# Substitutions in a nanobody designed against an ABM domain-containing protein

Target, an ABM domain-containing protein: MLYTLVRLPKIKDGKDAEFREWFARSNEAFSKYPGFISRVLLEPNQGGNYASVVMHESLETFLAMHNSEEHDVLRNEVDAYFEGDPRPEFYTKVIG

Starting nanobody: QVQLQESGGGLVQPGGSLRLSCAASGYPLSRIDMNWVRQAPGEGREWVSGISRGRGTTYYADSVKGRFTIARDNVKNTLYLLMDSLKSDDTAVYYCARLPYPPTDVALAQYWGQGTQVTVSS

Modelled complex:
């Protein structure tokens, strides 16, 4: 089981609602791909930027979704709301 | 069907320069993170440089930093690698590749070109 922690950049001033709508819409689209488990948006409690935790059954199912044209279109769309690049980090669950 | 075609390799003396090109067809490079990867004779593939989609943040392996420049032309749908101050250690087949994000593990590559040979000889 693959966990991906995505540290998101700052959202442009005035674009938070659009970004949240995008996240929900993209989450619905991605949930249909084989091996997708969950994708959540986290708001920081102590200042900072959003993060996302994404779970896939395997690296292969992550790559299949991440490399799809639908993902690429959605990812390019959200770039209009970002002030930087997202930073994904990959983890394997060892306890839980 | 996505096709990647590298060109611009050749034989060059140490200290010389080359510009590699990677022409893409069937898919816009503006949608994906693109990378250069090289493979020296008898070696595994080594990530060289990457450029992010959208804003175009550039990344370089330590071995090439300050000598190589990656660039993307979204109108021509072409990726470039400008190589300066070439050394014998740079001798390799150079590939352009889609990876999930730069810098990344080359084992994650989705698409590869056929490669272009760069030879730096005394």
């Amino acid at each position: 089981m693959l966990y991906t922690l995505v540290r998101l950049p700052k959202i442009k001033d005035g674009k938070d609602a659009e970004f949240r709508e995008w996240f929900a819409r993209s989450n619905e689209a991605f949930s249909k791909y084989p091996g997708f488990i969950s994708r959540v948006l986290l708001e920081p409690n102590q200042g900072g930027n959003y993060a996302s935790v994404v779970m896939h059954e395997s690296l292969e199912t992550f790559l299949a979704m991440h490399n799809s044209e639908e993902h690429d279109v959605l990812r390019n769309e959200v770039d209009a709301y970002f002030e930087g690049d997202p930073r994904p980090e990959f983890y394997t669950k060892v306890i839980g | 069907q996505v096709q990647l075609q590298e060109s611009g390799g050749g034989l060059v003396q140490p200290g010389g320069s080359l510009r590699l090109s990677c022409a893409a067809s069937g898919y816009p490079l503006s949608r994906i993170d693109m990378n250069w990867v090289r493979q020296a004779p008898g070696e595994g593939r080594e990530w060289v440089s990457g450029i992010s989609r959208g804003r175009g943040t550039t990344y370089y392996a330590d071995s090439v930093k300050g000598r190589f420049t990656i660039a993307r032309d979204n109108v021509k749908n072409t990726l470039y690698l400008l190589m300066d101050s070439l050394k014998s250690d740079d001798t390799a087949v150079y590939y352009c590749a889609r990876l999930p994000y730069p810098p990344t593990d080359v084992a994650l590559a989705q698409y590869w070109g056929q490669g272009t040979q760069v030879t730096v000889s005394s």

All structures and binding outcomes below are computational predictions, and none has been measured.

1. How does S30T change affinity for the target? In the starting nanobody, which is the first parent sequence, S30 sits in CDR1 and only grazes target N76. (Residues are numbered sequentially along each chain, not by an antibody scheme.) Result: Predicted affinity is about the same, and the parent sequence stays. T30 also just brushes N76, so its extra methyl group probably finds little to act on.

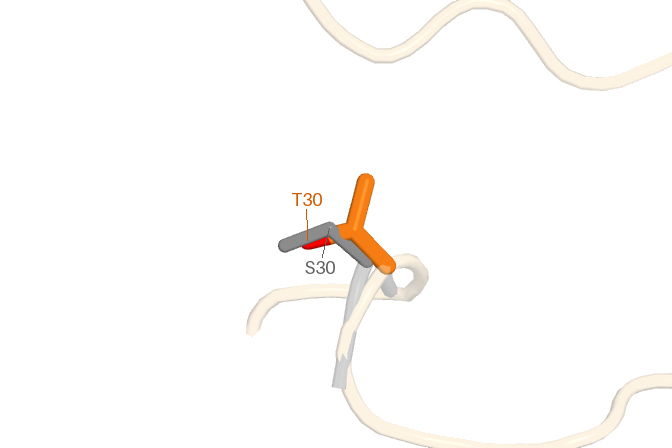
S30T, with the old side chain gray and the new one orange; target residues, blue in the close-ups, are too distant to appear here. In every panel, a dashed line is a polar contact in that particular model; only those that persist from model to model count as bonds in the text.

2. Does the R55G variant retain, exceed or fall short of the binding of the parent sequence? R55, in CDR2, hydrogen bonds to the backbone of target F82 and G84, lies against G84 and D85, and forms a salt bridge with D85. Result: It is predicted to fall short, so R55 stays. Glycine makes no lasting contact. The likely cost is the loss of a long, positive side chain that suits both the backbone and the acidic residue of this target loop.

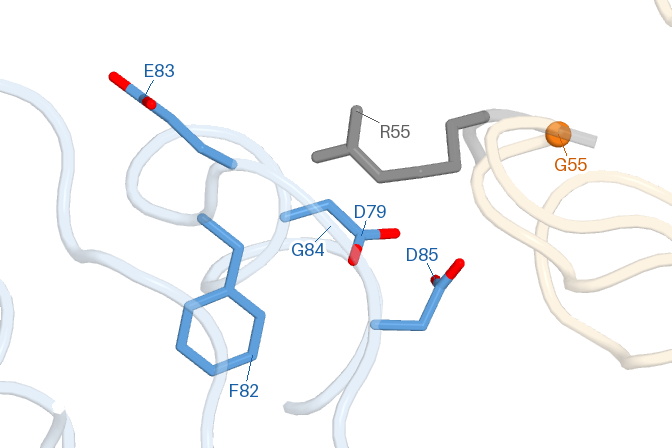
R55G beside target D79, F82, E83, G84 and D85.

3. Is binding diminished in the variant carrying R98S and Y101R, both in CDR3? R98 forms a salt bridge with target D72, hydrogen bonds to the backbone of H66 and N67, and both bonds to and rests against the N67 side chain. Y101 lies against target P88 and F90. Result: Yes, predicted binding is greatly diminished, and neither substitution is kept. The variant cannot be placed reliably on the target. Serine is probably too short for the polar network, and arginine brings charge to a nonpolar patch, but this round cannot separate the two effects.

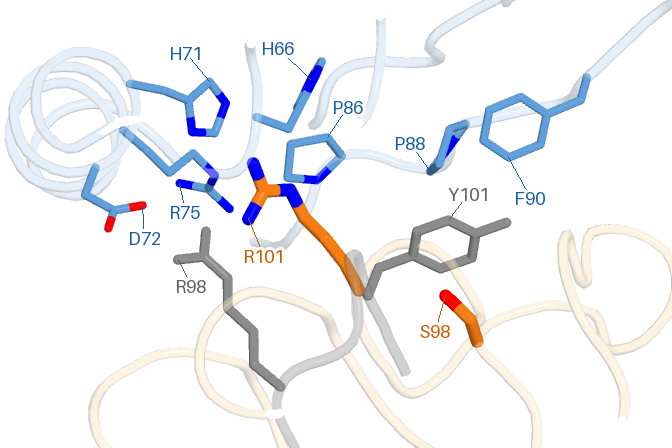
R98S and Y101R, with target residues including H66, D72, P88 and F90.

4. Can I make Y27H and G54Y without worrying about losing binding? Y27, in CDR1, rests against target E69 and D72 and hydrogen bonds to D72, while G54, in CDR2, scarcely reaches target D79. Result: No, binding is expected to drop, and the parent sequence stands. Y54 settles against D79 and binder R55 gains contact with target F82, but H27 only skims D72, and binder R31 loses its salt bridge to E69. The losses in CDR1 may outweigh the gains in CDR2, though neither substitution is tested alone.

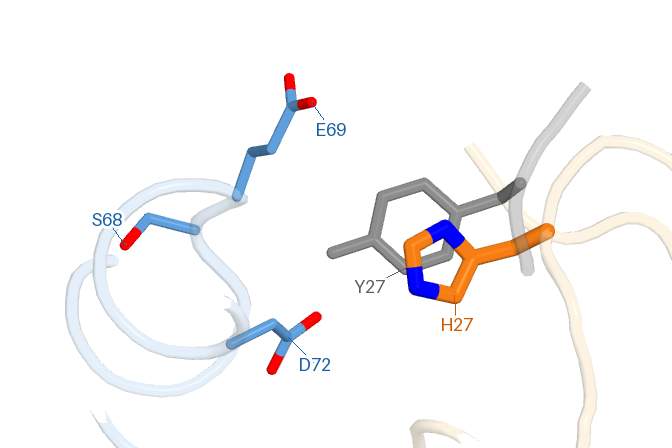
Y27H beside target S68, E69 and D72.

5. Does R53Y favour or disfavour binding? R53, in CDR2, forms a salt bridge with target D72, but also lies against target R75, close to its like charge. Result: It strongly disfavours predicted binding, so R53 stays. No dependable model of the complex emerges. The bridge to D72 is probably worth more than any relief from repulsion, and a bulky ring may also fit poorly here.

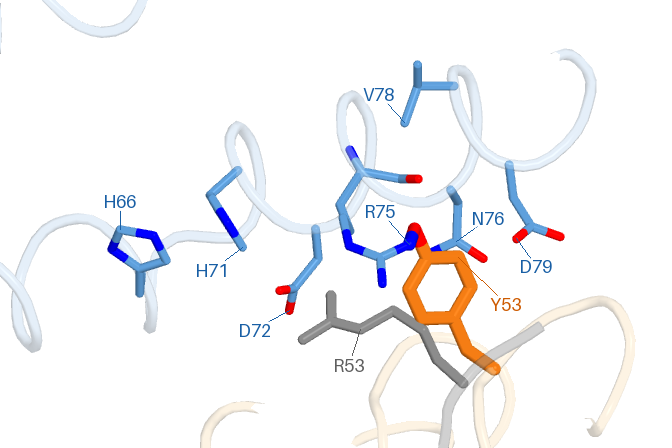
R53Y among target residues including D72, R75, N76 and D79.

6. How do R98H and Q110Y together change affinity? These CDR3 positions both touch and hydrogen bond to target N67, and R98 also holds the nearby target backbone and D72. Result: They are predicted to lower it sharply, and both are dropped. The binding position is too uncertain to show new contacts. Histidine, shorter than arginine and mostly uncharged, is unlikely to preserve the salt bridge, although the tyrosine may share the blame.

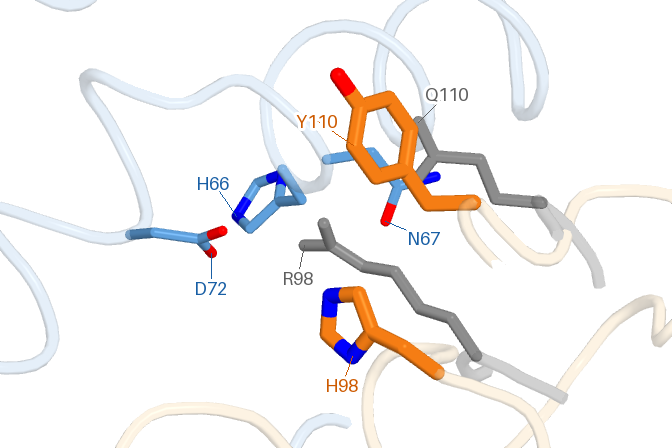
R98H and Q110Y near target H66, N67 and D72.

7. Does L108N retain, exceed or fall short of the binding of the parent sequence? L108, in CDR3, nestles against target L59 and L63. Result: Its computed binding falls short, and leucine stays. The variant has no well-defined placement on the target. A plausible reason is that a polar amide gives up water to meet these two helical leucines and gets no side-chain hydrogen bond in return.

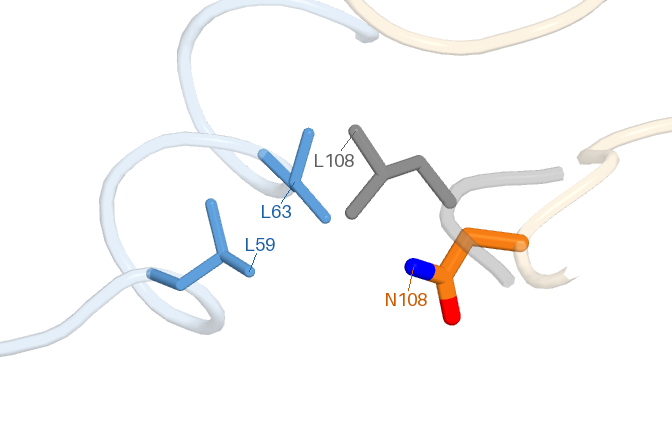
L108N beside target L59 and L63.

8. Is binding diminished by I32N together with Q110L? I32, in CDR1, makes only glancing contact with target D72, while Q110 touches and hydrogen bonds to target N67. Result: Yes, a large loss is predicted, and the parent sequence is unchanged. Without a reliable complex, contacts cannot settle the cause. Leucine cannot form the glutamine's side-chain hydrogen bond, and replacing the hydrophobic I32 might unsettle CDR1 itself.

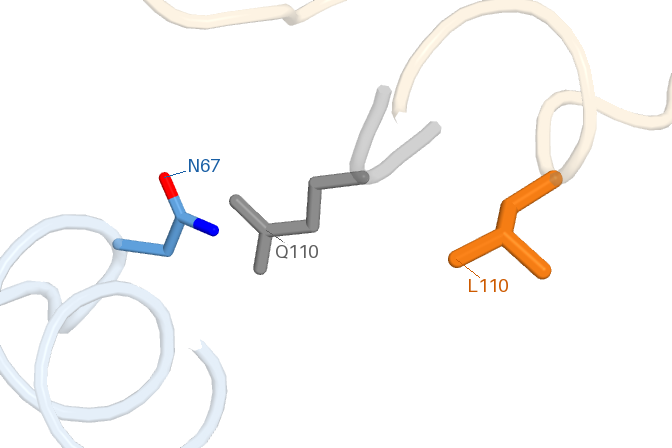
Q110L near target N67, with the variant laid onto the pose of the parent sequence.

9. Can I introduce R53E and Q110T without losing binding? R53 pairs with target D72 alongside R75, and Q110 hydrogen bonds to target N67. Result: No, binding is expected to drop steeply, so neither is carried forward. The nanobody takes up no convincing position. Glutamate might suit R75, but it would turn attraction to D72 into repulsion. That reading agrees with round 5, though the shorter side chain at binder position 110 could contribute.

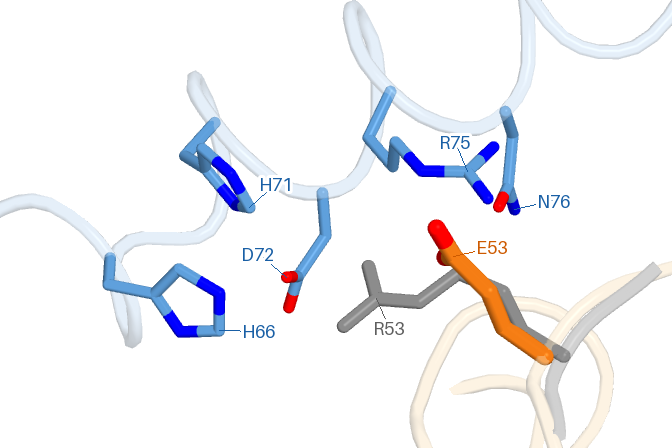
R53E laid onto the pose of the parent sequence, near target H66, H71, D72, R75 and N76.

10. Does the pair R31M and Y101F favour or disfavour binding? R31, in CDR1, forms a salt bridge with target E69 and touches N76, while Y101 rests on target P88 and F90. Result: The pair favours predicted binding, and both substitutions enter the parent sequence. M31 gives up the bridge and lies along D72, V73 and N76 on a target helix. F101 keeps contact with P88 but not, in this model, F90. Methionine's fit against the helix or the removal of a hydroxyl near nonpolar residues could explain the gain, and neither can be credited alone.

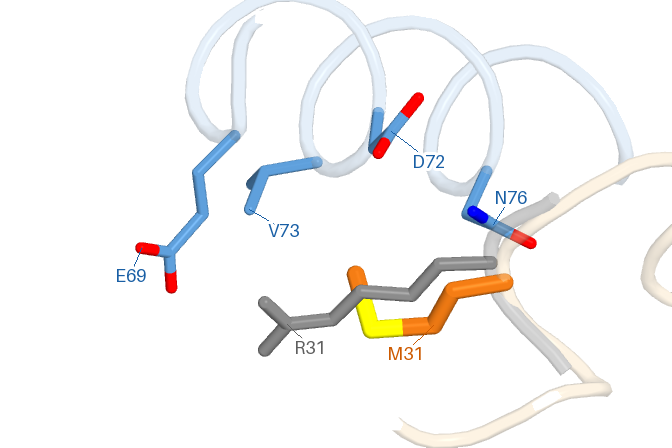
R31M beside target E69, D72, V73 and N76.

11. How does F101D change affinity? The newly installed CDR3 phenylalanine sits against target P88. Result: It lowers predicted affinity greatly, and F101 stays. No trustworthy bound arrangement is found. Aspartate replaces a broad ring with a small charged group, probably a poor partner for proline. Together with the variant containing Y101R, this suggests that the position prefers an aromatic ring to either charge.

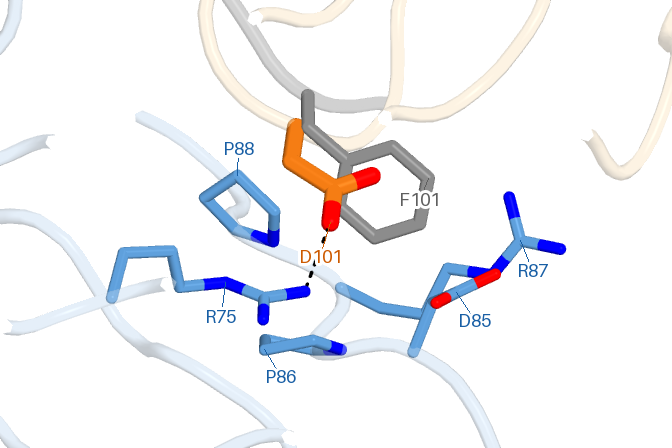
F101D near target R75, D85, P86, R87 and P88.

12. Does L108F retain, exceed or fall short of the binding of the parent sequence? In the current model, L108 touches target L59 and F90. Result: It is predicted to exceed it, and F108 is carried forward. The ring reaches target L59, F62, L63 and F90, although binder Q110 no longer rests against target N67. A larger hydrophobic side chain probably fills this patch more completely, which also fits the loss with polar asparagine in round 7.

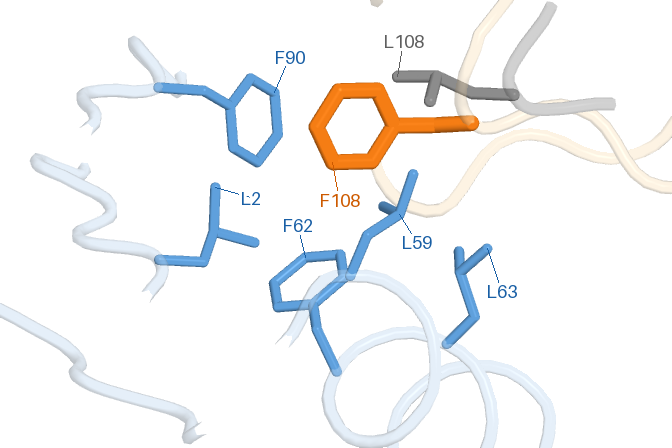
L108F among target L2, L59, F62, L63 and F90.

13. Is binding diminished in the R98Q variant? R98 still forms a salt bridge with target D72, hydrogen bonds to N67 and the H66 backbone, and leans on N67. Result: Yes, computed binding is severely diminished, so R98 stays. The variant cannot be positioned with confidence. Glutamine can donate hydrogen bonds but lacks arginine's charge and reach, which are probably what this site needs. Unlike rounds 3 and 6, this round isolates the cost of replacing R98.

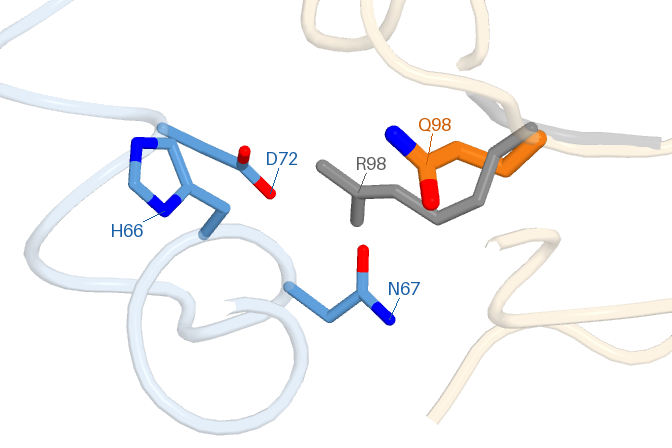
R98Q laid onto the pose of the parent sequence, beside target H66, N67 and D72.

14. Can I combine M31I and Y59T without sacrificing binding? M31 lies against target D72 and V73 and has a backbone hydrogen bond with N76. Binder Y59, in CDR2, hydrogen bonds to target D85 in this parent sequence. Result: No, a large drop is predicted, and both are set aside. I31 touches D72 and N76 but not V73, and T59 has no stable contact. In CDR3, P100 loses target F62 and F101 loses target P86. These distant changes suggest a shift across the interface, which either substitution could cause.

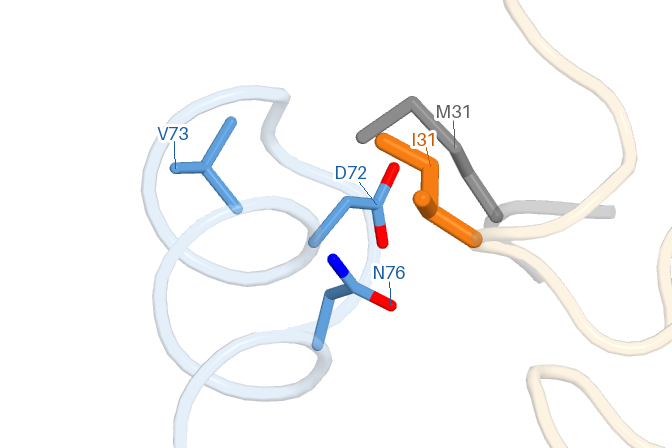
M31I beside target D72, V73 and N76.

15. Does Y27K favour or disfavour binding? The CDR1 tyrosine rests against target E69 and D72 and donates a hydrogen bond to D72. Result: It favours binding in the prediction, and K27 joins the parent sequence. Lysine forms salt bridges with both E69 and D72. A flexible, positive side chain appears to suit this acidic pair better than tyrosine, or the shorter, mostly neutral histidine of round 4.

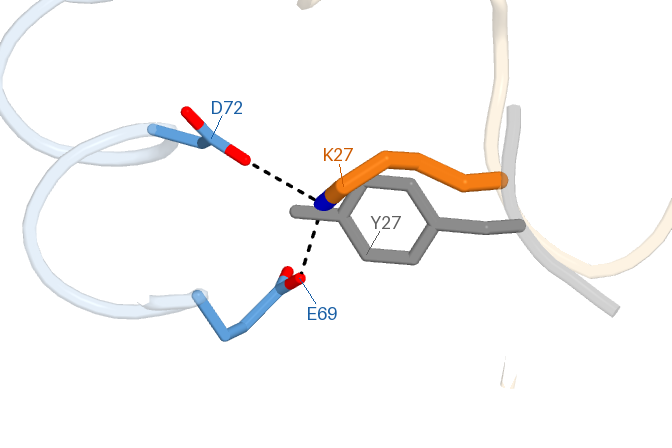
Y27K beside target E69 and D72.

16. How do S52T and P103M change affinity? S52, in CDR2, hydrogen bonds to target D85, while P103, in CDR3, has no consistent contact with the target. Result: They are predicted to raise it, and both are kept. T52 preserves the hydrogen bond and also presses against D85, and M103 reaches target F90. Hydrogen bonds from binder Y59 to target D85 and from binder Q110 to target N67 disappear. The added packing seems to outweigh those losses, although each substitution's share is unknown.

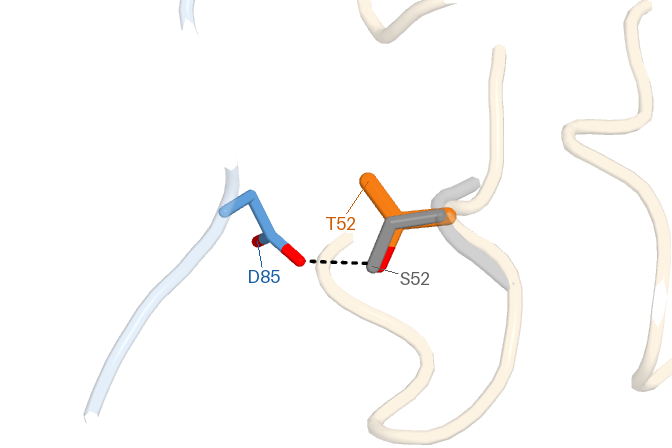
S52T beside target D85.

17. Does T52P retain, exceed or fall short of the binding of the parent sequence? T52 both touches and hydrogen bonds to target D85. Result: Its predicted binding falls far short, and T52 stays. P52 has no steady partner on the target. Binder P102 gains contact with target P88, but F108 loses target F62 and F90. Besides removing the hydroxyl, proline constrains the backbone, so it may reshape CDR2 and alter how the whole nanobody sits.

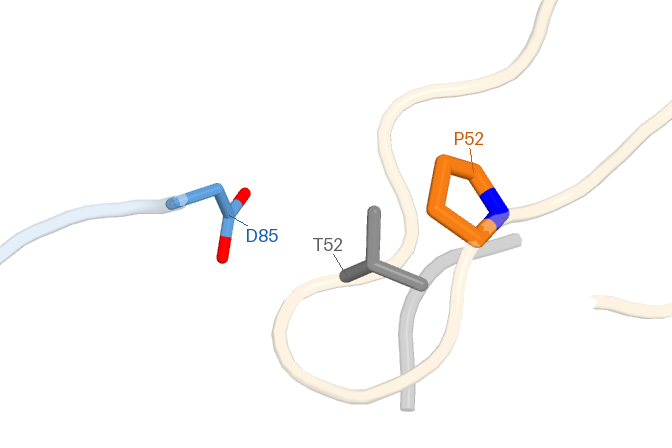
T52P beside target D85.

18. Is binding diminished in the K27R variant? K27 forms salt bridges with target E69 and D72. Result: No, modelled binding is about the same, and with no clear gain the parent sequence keeps K27. Arginine bridges to D72, lies against E69 and D72, and hydrogen bonds to the backbone of target N67. The bridge to E69 is lost, as is the hydrogen bond from binder T52 to target D85. These changes seem to balance, suggesting that either long, positive side chain serves here.

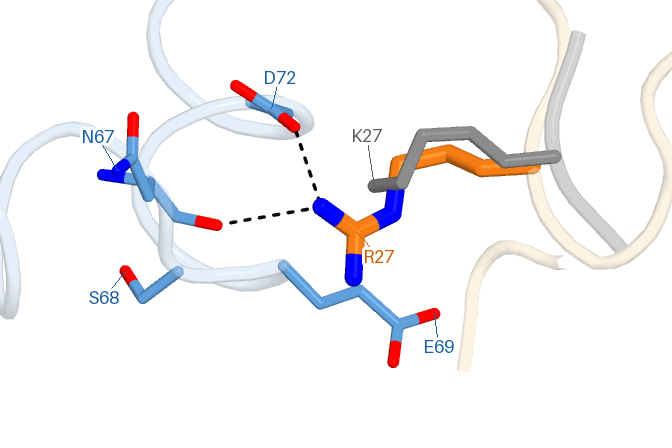
K27R near target N67, S68, E69 and D72.

19. Can I make R53N and P100L and expect binding to hold? R53 pairs with target D72 and lies against R75, while P100, in CDR3, fits against target F62, L63 and H66. Result: No, binding is predicted to fall sharply, and neither is adopted. N53 hydrogen bonds to target N76 and D79 instead of bridging to D72, and L100 trades L63 for F90. New hydrogen bonds link binder M31, Y59 and Q110 to target N76, D85 and H66, respectively, but binder T52 loses its bond to D85 and R98 lets go of target N67. The new bonds apparently cannot replace the lost arginine contacts, though the effects of the two substitutions are not separated.

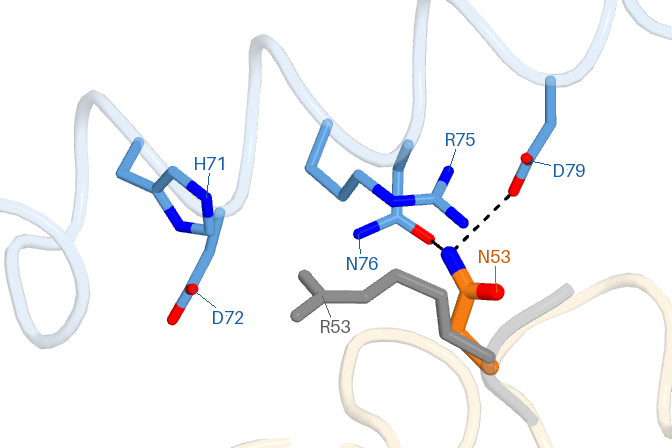
R53N near target H71, D72, R75, N76 and D79.

The best design is the parent sequence established in round 16. It carries Y27K, R31M, S52T, Y101F, P103M and L108F, and is predicted to bind far better than the starting nanobody, with a confidently modelled interface.

Final nanobody: QVQLQESGGGLVQPGGSLRLSCAASGKPLSMIDMNWVRQAPGEGREWVSGITRGRGTTYYADSVKGRFTIARDNVKNTLYLLMDSLKSDDTAVYYCARLPFPMTDVAFAQYWGQGTQVTVSS

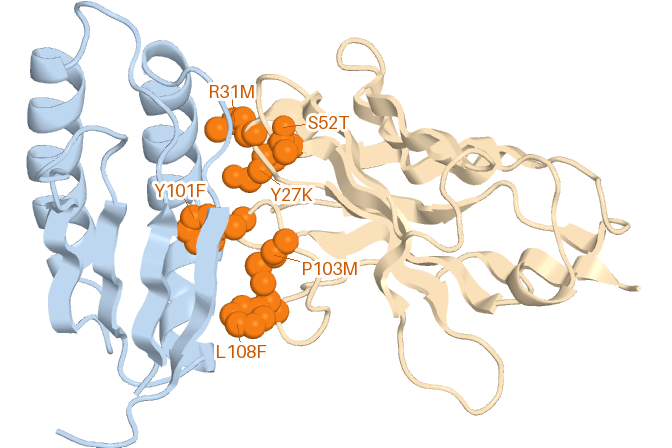
The final complex, with the target pale blue, the binder pale orange and the side chains that differ from the start as orange spheres.

The predictions favour a binder that meets this target's acidic residues with long, positive side chains. Binder R53 and R98 both pair with target D72, and every variant that replaces either fares much worse. Lysine or arginine at binder position 27 serves the same region around target E69 and D72. At the target loop from F82 to D85, the favoured arrangement is binder R55, supported by the small hydroxyl side chains of T52 and T57. Not every salt bridge is needed, since methionine at binder position 31, lying along the target helix, is part of an improved pair.

On the nonpolar surface formed by target L59, F62, L63, P88 and F90, the predictions favour a hydrophobic CDR3, with P100, an aromatic ring at 101, M103 and a large nonpolar side chain at 108. Of the retained substitutions, only Y27K and L108F are shown to help individually; the others are supported as pairs.

The predictions argue against shortening or neutralising binder R53, R55 and R98, and against a charge at 101, a polar side chain at 108 or proline at 52. They also suggest that extra hydrogen bonds elsewhere are a poor trade for the salt bridges to target D72.